# Swaps in a nanobody against a Campylobacter VRR-NUC protein

The target is a VRR-NUC domain-containing protein from an unclassified Campylobacter.

Target sequence: MMNLKYRLPTEAEEQLAFISWLRLKNIPFNHTANERKTSVYQGRFLKRMGVARGFPDLTIFLPKKVLYVELKRKTGAKITDEQKKWVTLLDELEYAKAKICYGADEAIKFIQENI

Starting nanobody, numbered sequentially along the chain: QVQLVESGGGLVQAGGSLRLSCAVSGRADSVDVVGWFRQAPGKEREFVAGINFVEDRTYVADSAKGRFTISRDNAKNSVYLQMDSLKPEDTALYYCAAKNVASRRTIYRPDRYDYWGQGTQVTVSS

Co-folded model of the target and the binder:
Amino acid sequence: MMNLKYRLPTEAEEQLAFISWLRLKNIPFNHTANERKTSVYQGRFLKRMGVARGFPDLTIFLPKKVLYVELKRKTGAKITDEQKKWVTLLDELEYAKAKICYGADEAIKFIQENI
Amino acid sequence: QVQLVESGGGLVQAGGSLRLSCAVSGRADSVDVVGWFRQAPGKEREFVAGINFVEDRTYVADSAKGRFTISRDNAKNSVYLQMDSLKPEDTALYYCAAKNVASRRTIYRPDRYDYWGQGTQVTVSS
């Protein structure tokens, strides 16, 4: 009898699941692609144009507050110093909250608790 | 995910002491702040004490200053609330809560904590 192995979702798969849920609920959001992989030349150009290393992946716009989500896969995720600095700064803002969320389910819960 | 389990509550006479424990498990190493909150029947949840692991700094509500001390045991992934000189008005359900963001101004705000225990009852009799 063969045991089927289930792999854990990647960060990108978790992000797609979260985005699908946001779209289903008609919740306005933006994906900030600060850490996408590019050529060295392209990366240096984007940095000069003001792309911030470590800024949270997703910004969610609610009627009275803005939520920032740094989305990670559930296991094996690393959080950079830049990411920590950004979520700490953004969570200090009066009309915002920021969270490091492990998996789409945790991100969805964070949004739901703030609607 | 982070799980929090409180213990150490009970019935104590006024002037007595209790030590509450908050055991942190799961992604315990991702936790930057642990706070203690309390809620009496019919009242809103209020801040009692907190510890910011990134700053290595403790915070205590004015109503508890000089009486309550918060501390950490890293080896046991536990946070303690030592409560001395207890008064009947300290009677409440005590919760520990955690967040994985080290923001300072939000330590007093229950709505900024992401993980909560189920609470432990403290009853202070006259």

Every structure and outcome here is computed, and none has been confirmed by experiment.

## S to V at position 30, D to F at position 111

Does this pair of swaps strengthen or weaken the complex?

Prediction: Weakens it. In the starting binder, S30 in CDR1 grazes target Y102, and D111 in CDR3 hydrogen-bonds through its backbone to target K97. The mutant cannot be placed reliably, so neither swap can be singled out. The start remains the running best.

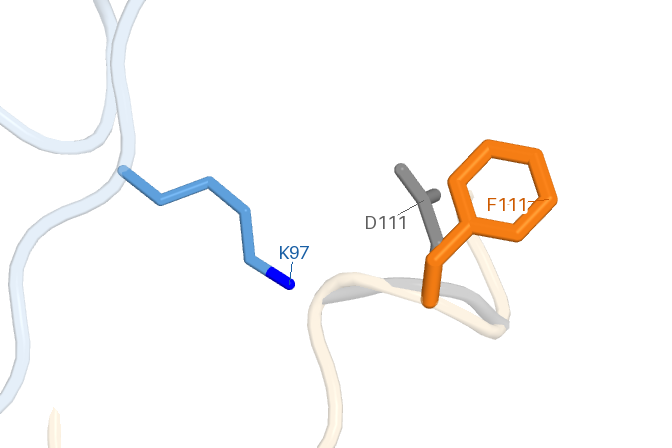
D to F at position 111 beside target K97, with the old side chain gray, the new one orange and target residues blue. The close-ups each come from a single predicted structure, whose polar contacts are dashed; a bond that most other predictions lack is treated as absent in the text.

## D to E at position 32, D to E at 111, R to G at 112

What is your best estimate: do these swaps strengthen, weaken or preserve binding?

Prediction: They weaken it greatly, by this estimate. Binder D32 in CDR1 forms a salt bridge with target K84. Binder R112 in CDR3 forms one with target D91 and hydrogen-bonds to the backbone of D91 and A96. Glycine has no side chain for that job, a plausible cause, though the mutant has no dependable pose to check.

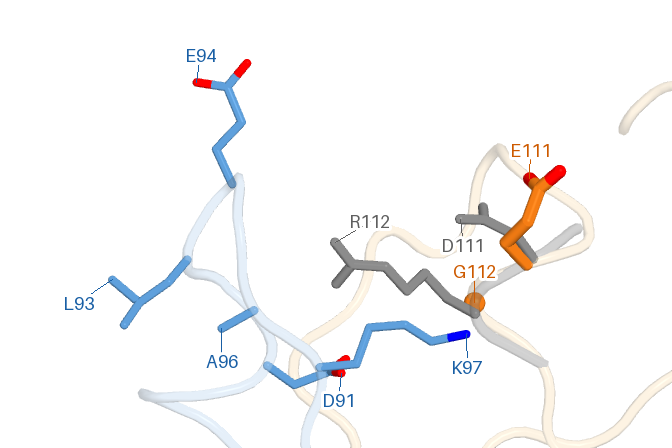
R to G at 112 and D to E at 111, overlaid on the earlier pose, near target D91, A96 and K97.

## T to F at position 106

Is T to F at position 106 a gain or a loss for binding?

Prediction: Seemingly a wash. This CDR3 threonine only brushes target D91 and E92. Phenylalanine lies against target E92, L93 and E94, and binder R105 gains a salt bridge with E94. The added contacts bring no clear benefit, and the swap is not kept.

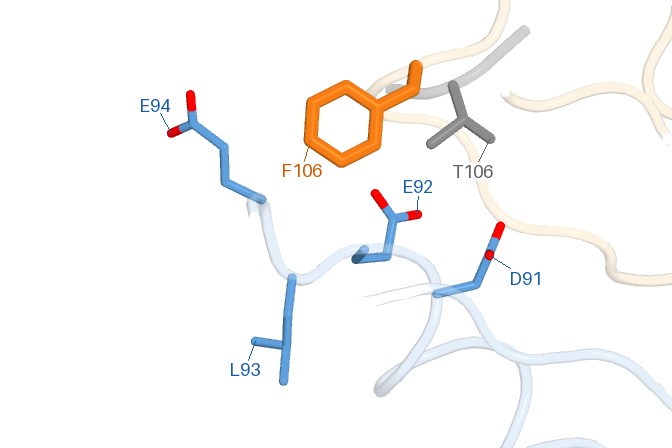
T to F at position 106, with target D91, E92, L93 and E94.

## R to Y at position 112

Does R to Y at position 112 strengthen or weaken the complex?

Prediction: Weakens it sharply, leaving no credible pose. Arginine offers a flexible, positive side chain to target D91 and nearby backbone oxygens. A rigid, neutral ring probably cannot serve them in the same way.

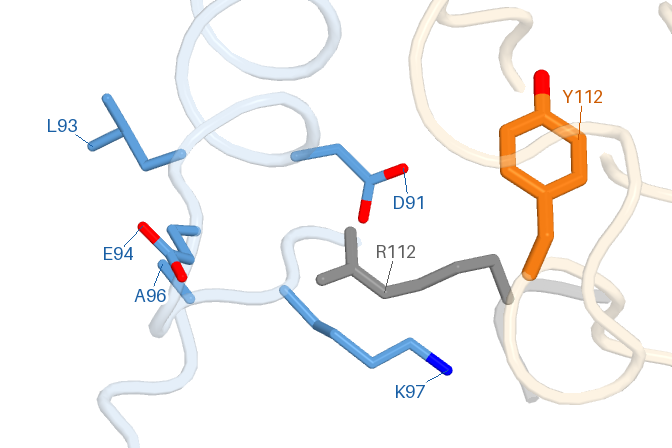
R to Y at position 112, with target D91, L93, E94, A96 and K97.

## R to K at position 112

Would you expect R to K at position 112 to strengthen, weaken or preserve binding?

Prediction: Strengthens it, by this estimate. Lysine gives up arginine's salt bridge with target D91 but keeps the bonds to the backbone of D91 and A96, adding one to L93. It also avoids arginine's close approach to the like-charged target K97. Binder T106, R109 and Y113 gain contacts too. A compact positive tip seems to suit this cluster of backbone oxygens, and the mutant becomes the running best.

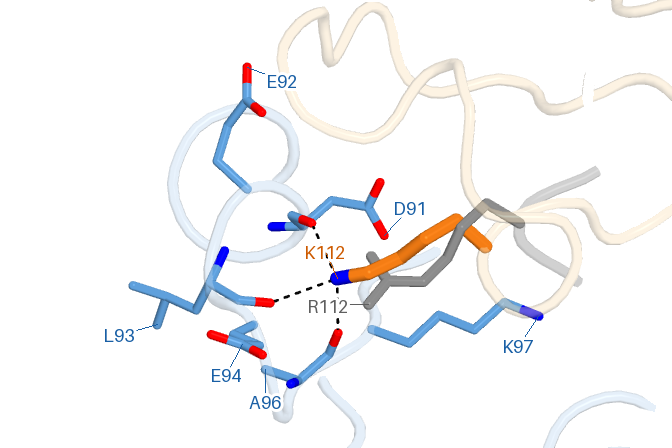
R to K at position 112, with target D91, L93, A96 and K97.

## N to E at position 100, D to F at position 111

Is this mutant a gain or a loss for binding?

Prediction: Seemingly a gain. In CDR3, N100's hydrogen bond to the backbone of target I100 gives way to a salt bridge between E100 and target K99. Binder F111 keeps the backbone bond to target K97 and now also rests against that lysine. Binder R27 trades its bond to target K74 for a salt bridge with E106.

Both swaps are carried forward and share the credit. F111 also appeared in the first mutant, so its accompanying residues evidently matter.

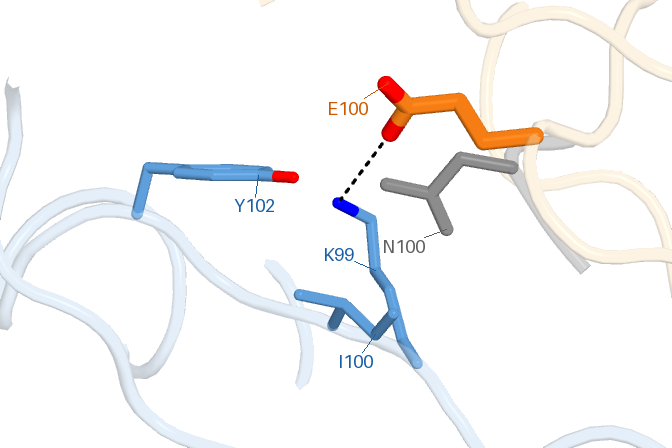
N to E at position 100, with target K99, I100 and Y102.

## T to K at position 106, R to N at position 109

Do these swaps strengthen or weaken the complex?

Prediction: They weaken it severely. In the running best, T106 hardly reaches target D91, while R109 in CDR3 pairs with target E94. Neutral asparagine cannot form that salt bridge, but with no trustworthy pose, the new lysine may equally be responsible.

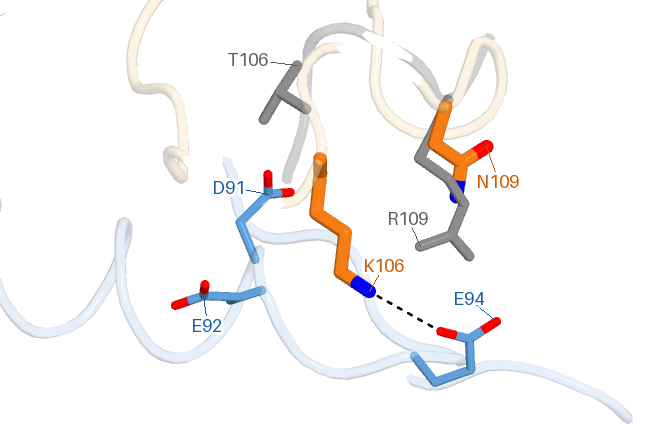
T to K at 106 and R to N at 109, with target D91, E92 and E94.

## D to E at position 114

By your estimate, does D to E at position 114 strengthen, weaken or preserve binding?

Prediction: Weakens it greatly. This CDR3 aspartate forms a salt bridge with target K97 and leans on target K99. Glutamate, one carbon longer, moves the bridge to K99. Binder E100 ends up near the like-charged target E106, and binder K99 loses its bond to the backbone of target A98. With charge unchanged, reach appears to be what matters.

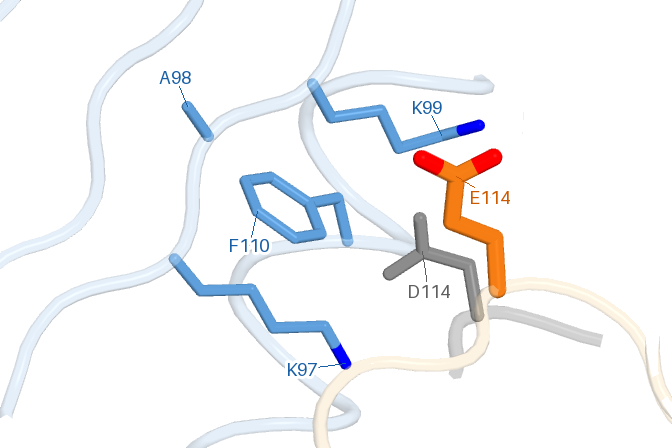
D to E at position 114, with target K97, A98, K99 and F110.

## S to T at position 103, R to S at 104, R to N at 109

Would you call this CDR3 mutant a gain or a loss?

Prediction: Seemingly a heavy loss. Binder S103 hydrogen-bonds to target D91 and E92, whereas threonine keeps only the bond to E92 and sits against T88 and E92. R104 and R109 form salt bridges with target E92 and E94, and their replacements make no lasting contact. Stripping positive charge from this acidic patch probably hurts, although the three effects cannot be separated.

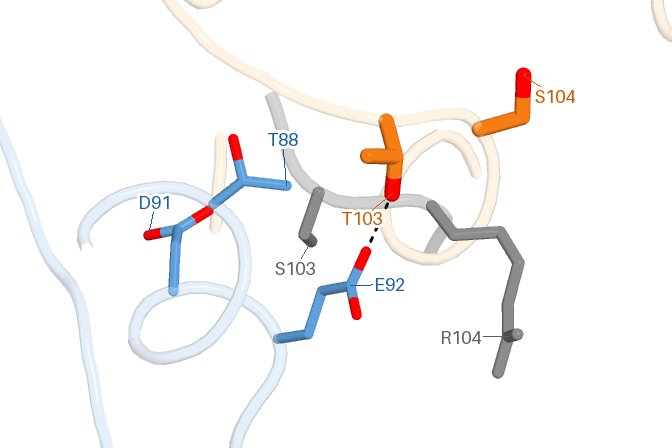
S to T at 103 and R to S at 104, with target T88, D91 and E92.

## S to Y at position 103

Does S to Y at position 103 strengthen or weaken the complex?

Prediction: Weakens it drastically, and no reliable pose emerges. Serine nestles against D91 and E92 on the target's helix, bonding to both. Tyrosine also has a hydroxyl, but carries it beyond a large ring, for which there is probably no room.

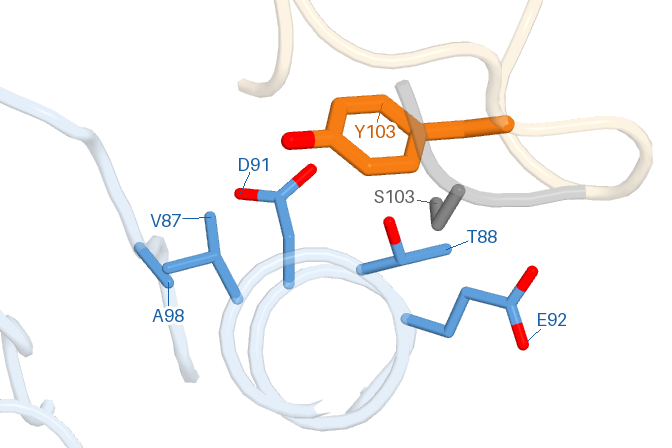
S to Y at position 103, with target V87, T88, D91 and E92.

## S to T at position 103, T to I at 106, F to D at 111

What is your estimate here: is binding strengthened, weakened or preserved?

Prediction: Much weakened, by this estimate. The swaps add a methyl beside target D91 and E92, make the lightly engaged position 106 hydrophobic, and remove the ring resting on target K97. The mutant has no convincing pose to show which matters most.

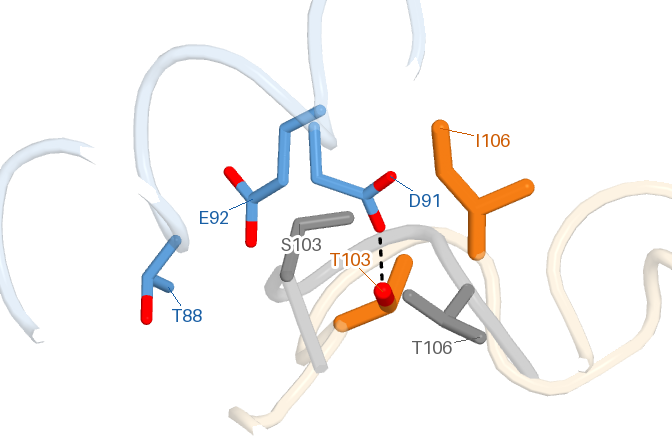
S to T at 103 and T to I at 106, with target T88, D91 and E92.

## R to K at position 105, T to F at 106, Y to G at 108

Is this CDR3 mutant a gain or a loss, in your view?

Prediction: Seemingly a gain. Binder K105 still lies against target E92, though without arginine's salt bridge and backbone bond. F106 spreads over target E92, L93 and E94, which threonine largely misses. Neither tyrosine nor glycine at 108 holds a target contact.

Phenylalanine alone made little difference earlier, so the benefit may depend on the other swaps or on the changed background. The contacts do not settle this. All three swaps enter the running best.

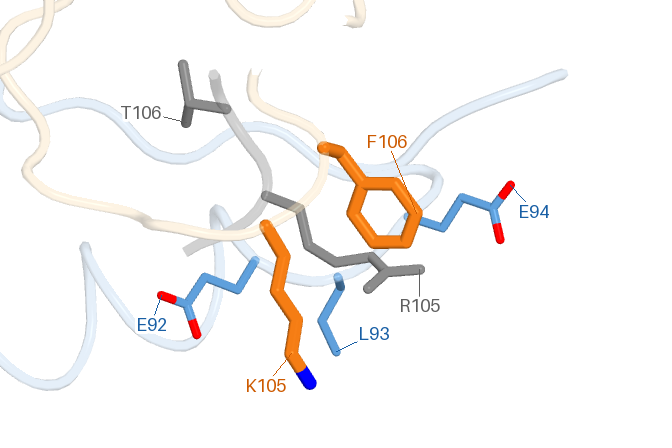
T to F at 106 and R to K at 105, with the old binder overlaid on the new pose, beside target E92, L93 and E94.

## S to R at position 103, F to L at position 111

Does this pair strengthen or weaken the complex?

Prediction: Weakens it greatly, with no dependable pose. Arginine might seem a good match for target D91 and E92, but like tyrosine it may be too large for serine's place. Leucine also replaces the ring against target K97, so the cause is uncertain.

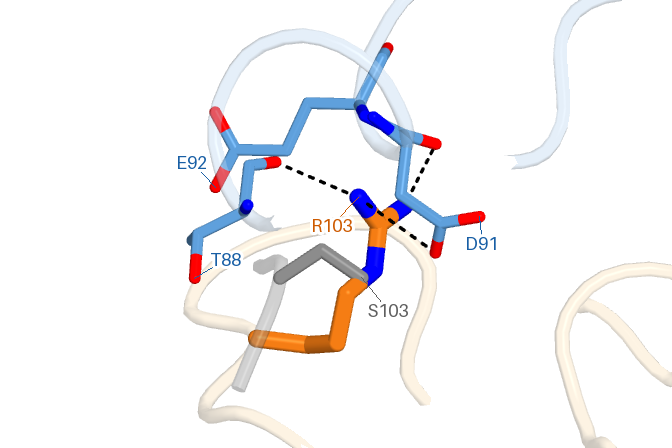
S to R at position 103, with target T88, D91 and E92.

## R to Q at position 27, D to L at position 114

Do you estimate that these swaps strengthen, weaken or preserve binding?

Prediction: They weaken it greatly. Binder R27 in CDR1 rests on target Y102 and pairs with E106, while glutamine holds no contact. L114 packs against target K97, K99 and F110 but lacks aspartate's salt bridge to K97. The extra packing apparently cannot repay the lost charge pairs.

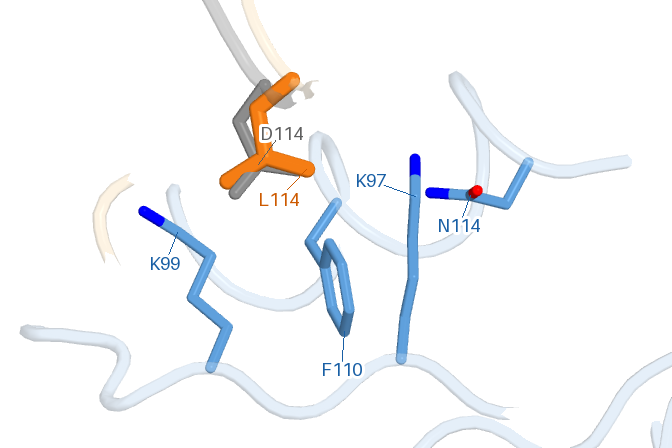
D to L at position 114, with target K97, K99, F110 and N114.

## V to M at position 101, K to N at position 105

Is this mutant a gain or a loss for binding?

Prediction: Seemingly a large loss. V101 in CDR3 fits against V87, T88 and D91 on the target's helix, whereas the longer methionine turns to target K84 and I100. Binder N105 lets go of target E92, and binder S103 loses its hold on D91. A looser grip on the helix is the likely cause, and either swap could contribute.

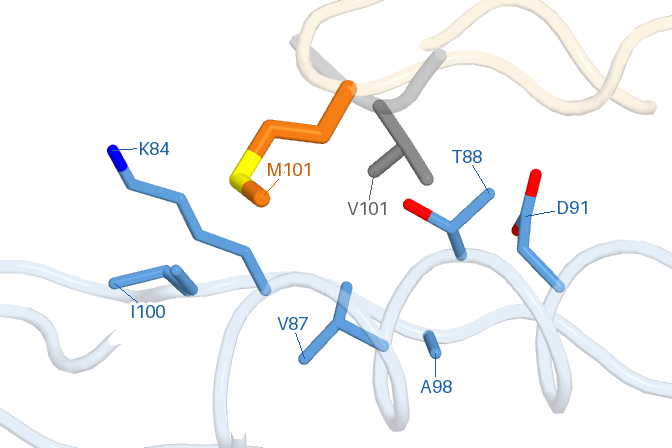
V to M at position 101, with target K84, V87, T88, D91 and I100.

## What this target wants from a binder

The best design overall carries E100, K105, F106, G108, F111 and K112. It is predicted to bind far better than the start, with moderate confidence in the modelled interface.

Final sequence: QVQLVESGGGLVQAGGSLRLSCAVSGRADSVDVVGWFRQAPGKEREFVAGINFVEDRTYVADSAKGRFTISRDNAKNSVYLQMDSLKPEDTALYYCAAKEVASRKFIGRPFKYDYWGQGTQVTVSS

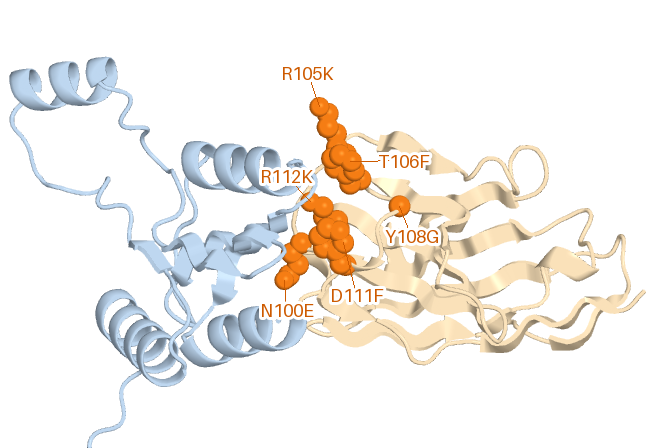
The whole final complex, with the target pale blue, the binder pale orange and side chains that differ from the start as orange spheres.

The predictions favor an interface carried mainly by CDR3. Against the target's V87, T88, D91 and E92, they favor compact V101 and small, hydrogen-bonding S103. Around the acidic stretch from D91 to E94, they favor positive residues at binder positions 104, 105 and 109, and lysine at 112 to meet the backbone of target D91, L93 and A96.

Along the target's strand, they favor acids opposite its lysines: E100 for K99, and the short D114 for K97. Binder R27 adds a salt bridge to target E106. The rings of F106 and F111 supply packing, though their support comes only from combined swaps.

The clearest things to avoid, each predicted from a single swap, are tyrosine at 103 or 112 and glutamate at 114. Combined swaps also caution against any enlargement of 101 or 103, and against removing the charges at 27, 104, 105, 109, 112 and 114.